# A nanobody against a gammaproteobacterial VRR-NUC domain

The surface covered by the binder was the exposed face of a helix, the edge of a neighbouring strand and the loops around them, on a VRR-NUC domain from Gammaproteobacteria. It offered nonpolar side chains, backbone groups free to hydrogen bond, and scattered charges. All structures and outcomes here were computed rather than measured, and real binding may differ.

Target sequence: MTTVRESAIEKHLRVEVRKAGGVAYKFISPGVRGVPDRVVLLPGGRIVFVECKAPGEKPRPDQLRCHAKLHALGFDVVVLDSKNLEGIL

Starting nanobody (VHH): QVQLVETGGGLVQPGGSLRLSCTASGFTFSTGYMTWYRQAPGKQRELVAVIDPSGGDTNYTDSVRGRFTISRDNTKNMVYLQMNSLKPEDTAVYYCNVWFRSSWGQGTQVTVSS

Structure prediction before any mutation:
């Protein structure tokens, strides 16, 4: 039995983003609930907000609203619950 | 390329209903968070409804809760917005999008007028 933890998914994200020439910084916004876990910065000025979850876990309602607001502003948002980086890389 | 095409808009009287459709292609539809947004003239684009990849979780802006229903059909790559009890303030261009795309299509106009 193999259980993929959120931390393993986040590490995979950080490693693969680095290989692609980018960086995945932890994103913290005190006083604002539901911000994505990471802001991914890629060559060419590309920005992707990434919420890491263990497989099968889903964003909370406050996260859904925050993510949709970021998307409405024109930023890409990915809920990442596996090592598949579609939408990011 | 990701393609999302909105249809089903029109002119309707207050209290009426419309069903919007969104046809998706060019990505793995079943993994995408899908959202309906709307933009009235002179206003910022606002969230209307969101649906998770499985279709099991939805969320709505307060002004449409109980009147609008978002749904999806992953076998047809379609997202829908059922709009009931329409009000003049629902008048807007409605857009469908997937969270990993930051560009927008033409949308579909919904006009609620007596």

Numbering runs sequentially along each chain and follows no antibody scheme. At the start, the binder's CDR3 lay along the target's strand, with W99 between that strand and the helix. Binder framework residues Y37, L47 and W104 covered the helix around target A68, H71 and A72, while CDR1 reached target E86 and CDR2 met target K58. Each design was made from the incumbent, meaning the best design so far, and compared with it. All substitutions were in the binder.

## 1. M34F/P53I/W99N

Given M34F/P53I/W99N, the design was expected to fall short of the incumbent in binding the target. W99 in CDR3 had rested against target L64, H67, A68, H71, V77 and V79, whereas M34 in CDR1 and P53 in CDR2 had made no consistent contact. The variant could not be placed reliably. Trading a large ring for a small polar amide was the likeliest cause, though it was not isolated.

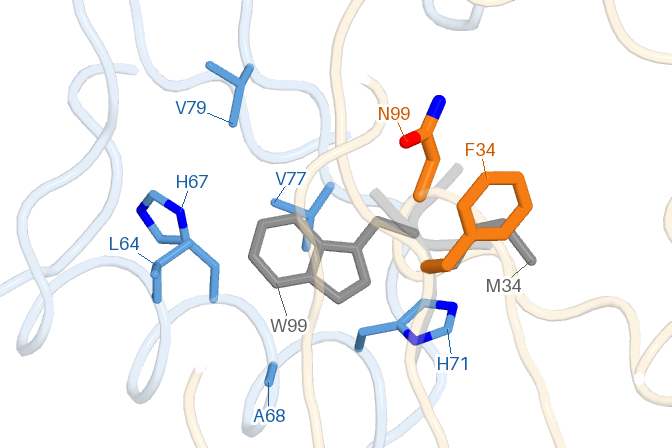
W99N and M34F, laid onto the earlier pose near target L64, H67, H71 and V77, with old side chains gray, new ones orange and target residues blue. In every panel, a dashed line is a polar contact in that particular model; the text follows the consensus of the predictions, so the two can differ.

## 2. W99G

After W99G, the predicted affinity for the target was lower. Glycine left no side chain to fill the space between helix and strand, and no dependable binding position emerged. As a lone substitution, it suggested that this part of the target needed some nonpolar bulk from the binder.

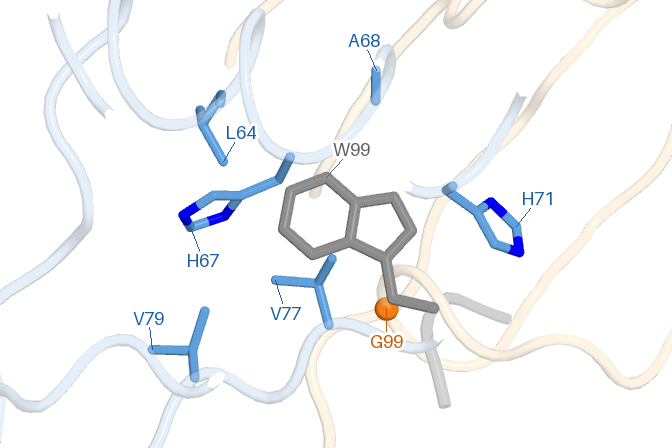
W99G beside target L64, H67, A68, H71, V77 and V79.

## 3. F27Y/N59D/F100L

The binder was altered by F27Y/N59D/F100L, and its modelled grip on the target loosened. F27 in CDR1 had grazed target E86, N59 in CDR2 had skimmed target P61, L64 and R65, and F100 in CDR3 had leaned on target G87. The new complex was too uncertain for its contacts to explain the loss.

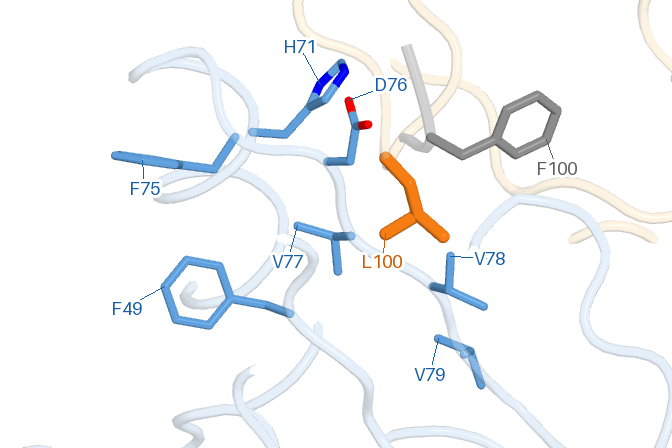
F100L, laid onto the earlier pose, with target F49, H71 and F75 through V79.

## 4. F27H/Y33I/N59T

When F27H/Y33I/N59T was applied, contact with the target was predicted to weaken. Of the replaced residues, only Y33 in CDR1 had been firmly engaged, its ring lying against target P59, L64 and V79. A shorter, branched isoleucine may have covered that patch poorly, but the variant had no trustworthy placement and the other substitutions could have contributed.

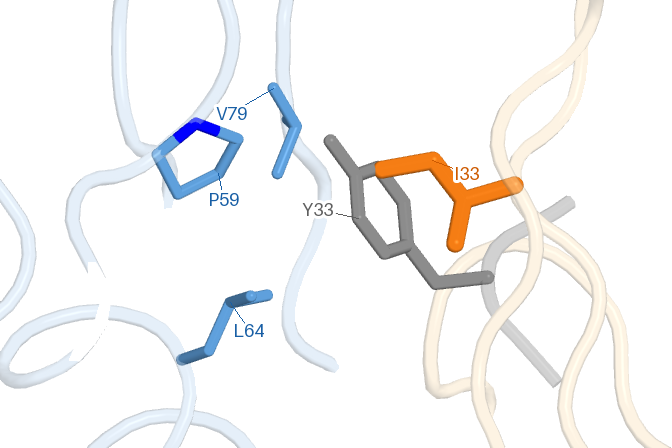
Y33I beside target P59, L64 and V79.

## 5. N59I/F100A/R101N

The computed effect of N59I/F100A/R101N on binding, judged against the incumbent, was an improvement. Where asparagine had only brushed target P61, L64 and R65, I59 settled against them, and the backbone of binder Y60 gained a hydrogen bond to target R65. Isoleucine plausibly suited the proline, the leucine and the aliphatic stem of the arginine.

In CDR3, A100 gave up the contact with target G87 and formed a main-chain hydrogen bond with target V77, while N101 kept the backbone bond to target H71. No substitution could be credited alone, and all three were carried forward in the new incumbent.

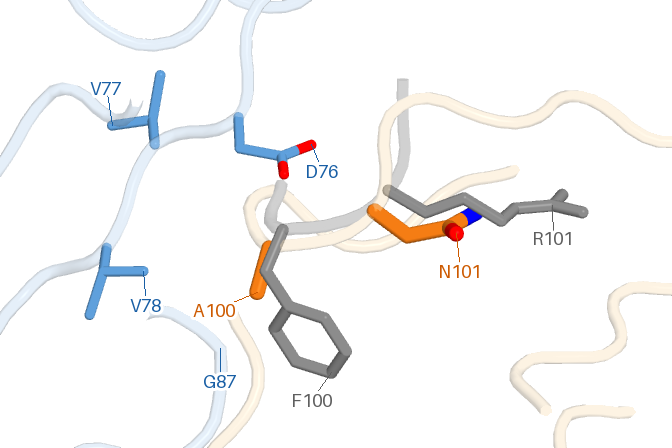
F100A and R101N with target D76, V77, V78 and G87.

## 6. F27A

Given F27A, the design was expected to bind less well than the incumbent. F27 had been only in glancing contact with target E86, and alanine made no lasting contact. Backbone hydrogen bonds also disappeared elsewhere, from binder T28 to target E86 and from binder A100 to target V77. The phenyl ring may therefore have helped hold CDR1 and CDR3 in shape.

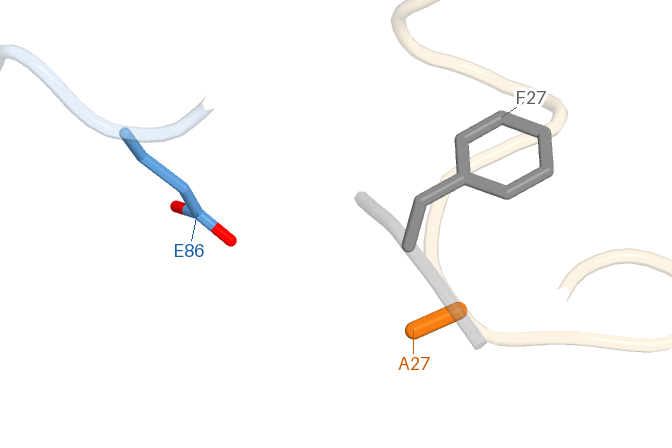
F27A near target E86.

## 7. W99L

After W99L, the predicted affinity was higher. Leucine touched less of the target than tryptophan had, resting on H71 and V77, but it preserved the main-chain pairing with V77, and binder S102 gained contact with target G74. Read alongside W99G, this suggested that the site needed a hydrophobic side chain and that a smaller one than tryptophan let CDR3 seat more comfortably. This design became the incumbent.

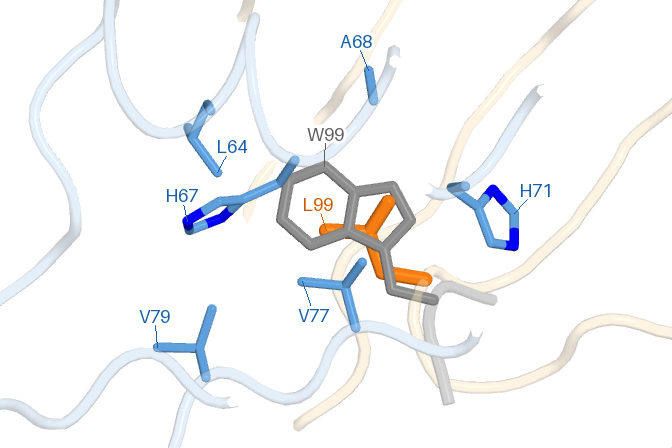
W99L among target L64, H67, A68, H71, V77 and V79.

## 8. D52G/N97G

The binder was altered by D52G/N97G, and its modelled grip tightened. In CDR2, G52 lost the aspartate's salt bridge and close contact with target K58. Binder S54 also lost its hydrogen bond to that lysine, while binder D57 came to rest against it. In CDR3, G97 only grazed target H71, on which the asparagine had sat.

These contacts did not readily explain the gain, although the glycines may have relieved crowding or backbone strain. Both were carried forward in the new incumbent.

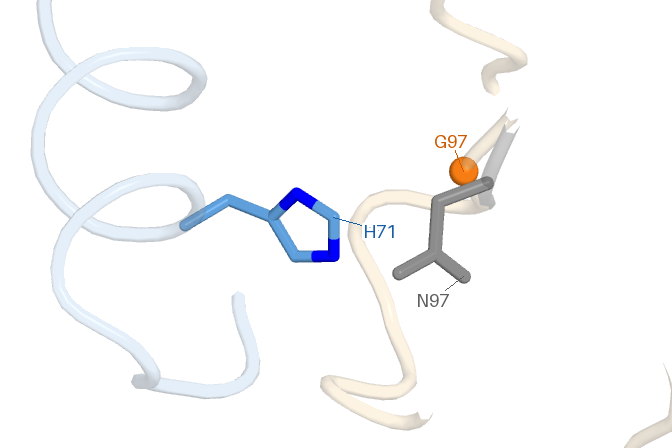
N97G next to target H71.

## 9. T28S/S102Q

When T28S/S102Q was applied, binding was predicted to weaken sharply. T28 in CDR1 had hydrogen bonded to target E86 through both backbone and side chain, whereas S28 hardly reached it. In CDR3, Q102 kept the backbone bond to target D76 but lost the serine's side-chain bond to it, and bonded to the backbone of target H71 and F75 in place of G74. The new bonds apparently did not make up for those lost at the acidic residues.

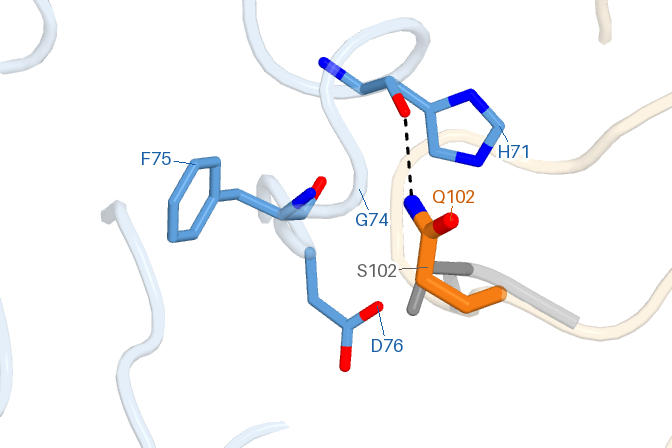
S102Q with target H71, G74, F75 and D76.

## 10. Y33F/I59V/L99D

The computed effect of Y33F/I59V/L99D on binding was a large reduction. In the incumbent, L99 lay against target H67 and H71, while Y33 and I59 shared the surface around target L64. The variant found no convincing position. Burying an aspartate at a largely nonpolar site was probably costly, but trimming the other two side chains may also have mattered.

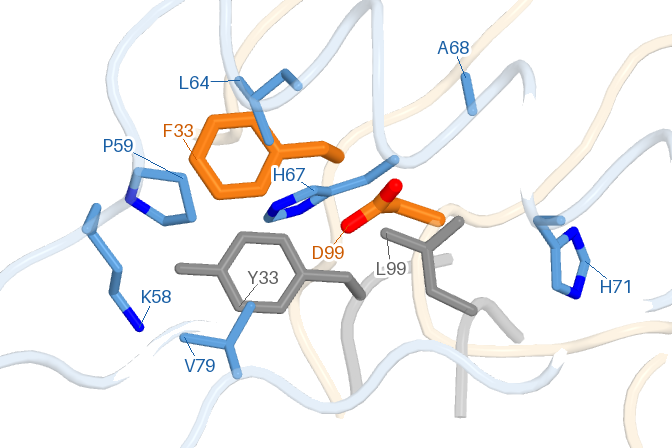
L99D and Y33F with target P59, L64, H67, H71 and V79.

## 11. Y33K/V98T/A100R

Given Y33K/V98T/A100R, the design was expected to fall far short of the incumbent. Y33 had covered a nonpolar patch, and V98 and A100 in CDR3 had made backbone hydrogen bonds to target H71 and V77, respectively. The variant's placement was unresolved, so it could only be inferred that long, positively charged side chains fitted these sites badly.

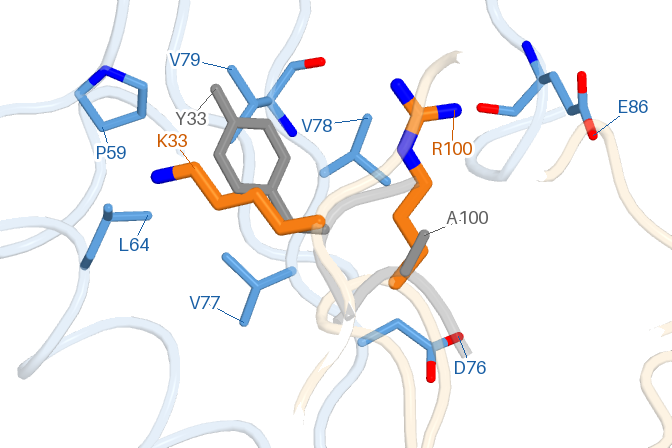
Y33K and A100R, laid onto the earlier pose, with target P59, L64, D76 through V79 and E86.

## 12. I59D/V98S

After I59D/V98S, the predicted affinity was much lower. D59 formed a salt bridge with target R65 but gave up the isoleucine's fit against target P61, L64 and R65. S98 kept the backbone bond to target H71, while binder S102 lost its bond to the backbone of target G74. An exposed charge pair seemed a poor exchange for nonpolar contact, though serine may also have unsettled CDR3.

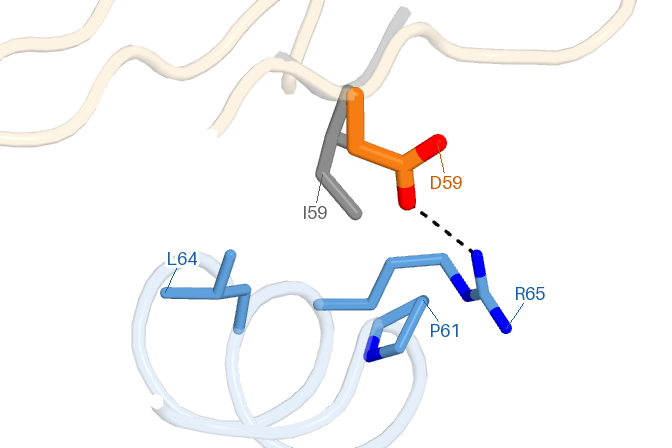
I59D beside target P61, L64 and R65.

## 13. G97E/L99G

The binder was altered by G97E/L99G, and its modelled grip loosened greatly. The substitutions removed the leucine that met target H67 and H71 and put a charged side chain where G97 had just reached H71. No reliable complex resulted. The loss agreed with the earlier glycine at position 99, but the glutamate's share could not be separated.

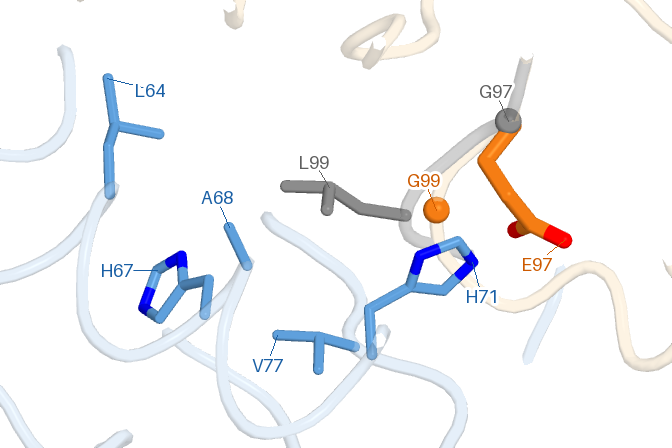
L99G and G97E, laid onto the earlier pose, with target L64, H67, A68, H71 and V77.

## 14. Y33F/T35F/N101G

When Y33F/T35F/N101G was applied, binding was expected to weaken markedly. F33 kept target P59 and L64 but exchanged V79 for K58. T35 in CDR1 had lightly touched target H71, whereas F35 pressed on target A68, as binder Y37 now did too. G101 lost the backbone bond to target H71.

Binder T28 also lost its bonds to target E86, and binder L99 its pairing with target V77. Such scattered losses suggested that the whole binder had shifted.

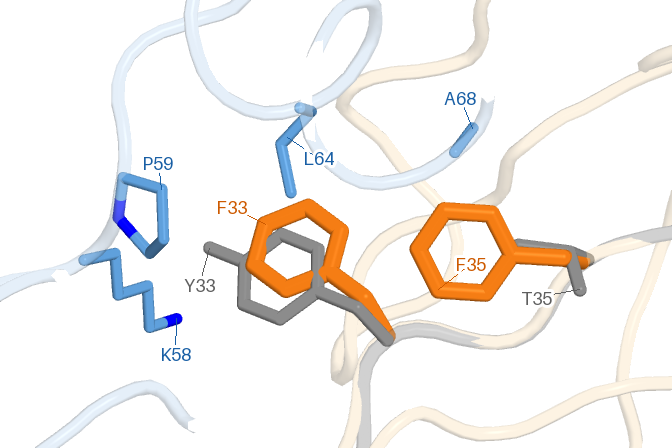
Y33F and T35F, with the old binder laid onto the new pose, near target K58, P59, L64 and A68.

## 15. Y33H

The computed effect of Y33H on binding was a reduction. Histidine met target P59, L64 and V79 just as tyrosine had, so the contacts alone did not account for the difference. Its smaller, more polar ring may have covered the patch less well.

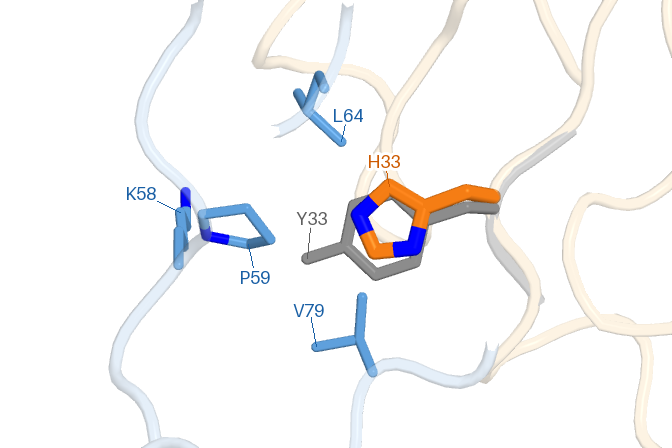
Y33H with target K58, P59, L64 and V79.

## 16. Y33F

Given Y33F, the design was expected to bind far less well than the incumbent. Only a hydroxyl was removed from the ring that covered target P59, L64 and V79, yet the binder could no longer be placed with any certainty. No hydrogen bond had been seen for that hydroxyl, leaving the cause unclear. Since histidine cost less, the position may have preferred a ring that carried a polar group.

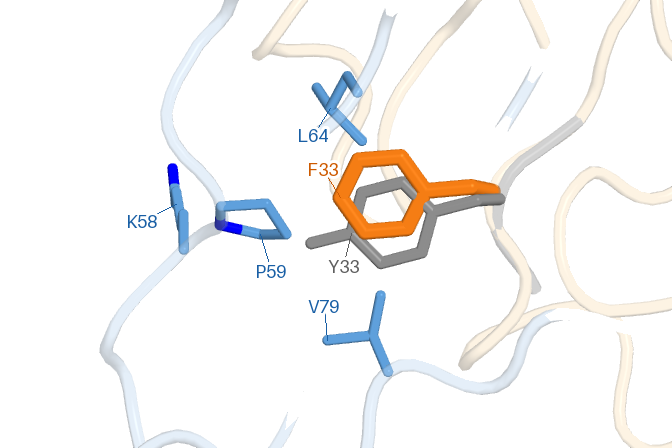
Y33F, laid onto the earlier pose, with target K58, P59, L64 and V79.

## 17. I59N/A100F/N101R

After I59N/A100F/N101R, which restored three starting residues, the predicted affinity was much lower. N59 kept target R65 but lost P61 and L64. R101 retained its backbone bond to target H71 while bringing a positive charge close to target R46. F100 still paired with target V77, so that bond did not require alanine, and binder L99 gained contact with target A68. Lost nonpolar contact and charge repulsion were both plausible causes.

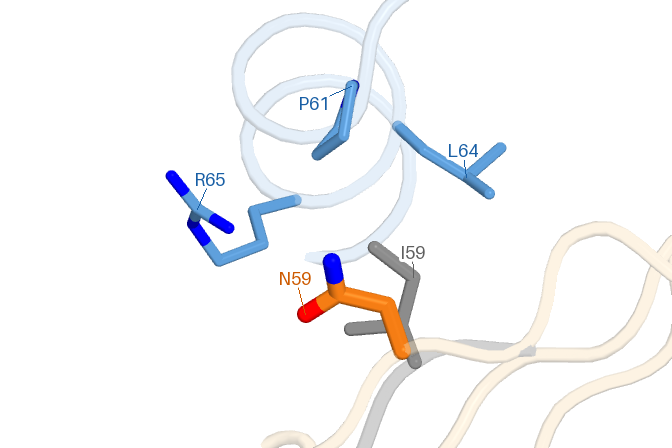
I59N beside target P61, L64 and R65.

## 18. T35R/D57Q/I59L

The binder was altered by T35R/D57Q/I59L, and its modelled grip became far looser. T35 had sat at the fringe of target H71, D57 in CDR2 against target K58, and I59 against target P61, L64 and R65. Arginine may have crowded the helix, and glutamine removed a negative charge beside the lysine. With no well-defined complex, neither effect could be distinguished from that of leucine's different branching.

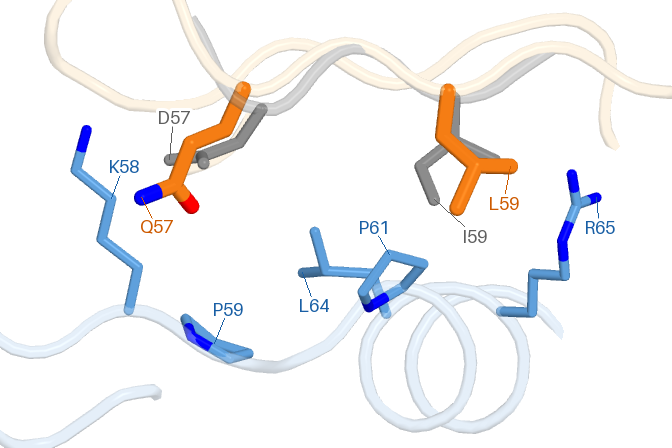
I59L and D57Q, laid onto the earlier pose, with target K58, P59, P61, L64 and R65.

## The final design and what the target wants

The best design overall was design 8, which carried D52G/N59I/N97G/W99L/F100A/R101N relative to the start. It was predicted to bind far better than the starting nanobody, and its interface was modelled with confidence, although binder R65 lay near the like-charged target R65.

Final sequence: QVQLVETGGGLVQPGGSLRLSCTASGFTFSTGYMTWYRQAPGKQRELVAVIGPSGGDTIYTDSVRGRFTISRDNTKNMVYLQMNSLKPEDTAVYYCGVLANSSWGQGTQVTVSS

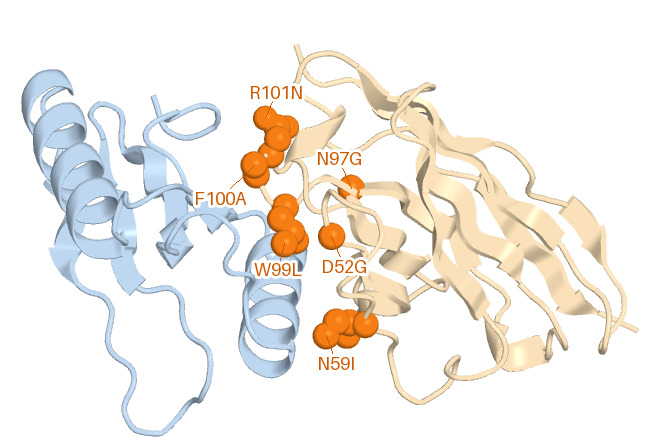
The whole final complex, with the target pale blue, the binder pale orange and side chains that differ from the start as orange spheres.

The predictions favored a CDR3 that bound largely through its backbone, with binder positions 99 and 100 paired to target V77 and positions 98 and 101 bonded to target H71. Leucine was the best side chain tried at 99. Glycines at 52 and 97, alanine at 100 and asparagine at 101 were favored in combinations. Binder Y37, L47 and W104 covered the helix but were never varied.

On the nonpolar surface around target L64, the predictions favored tyrosine at binder position 33 and, on the evidence of combined substitutions, isoleucine at 59. At the acidic rim they favored binder T28 and S102, whose hydroxyls reached target E86 and D76, with binder F27 kept as a likely support.

They argued against glycine at binder position 99, alanine at 27 and even conservative replacements of Y33. Less directly, they disfavored polar or charged side chains at 59 and 99, bulky ones at 35, and an arginine at 101 near target R46.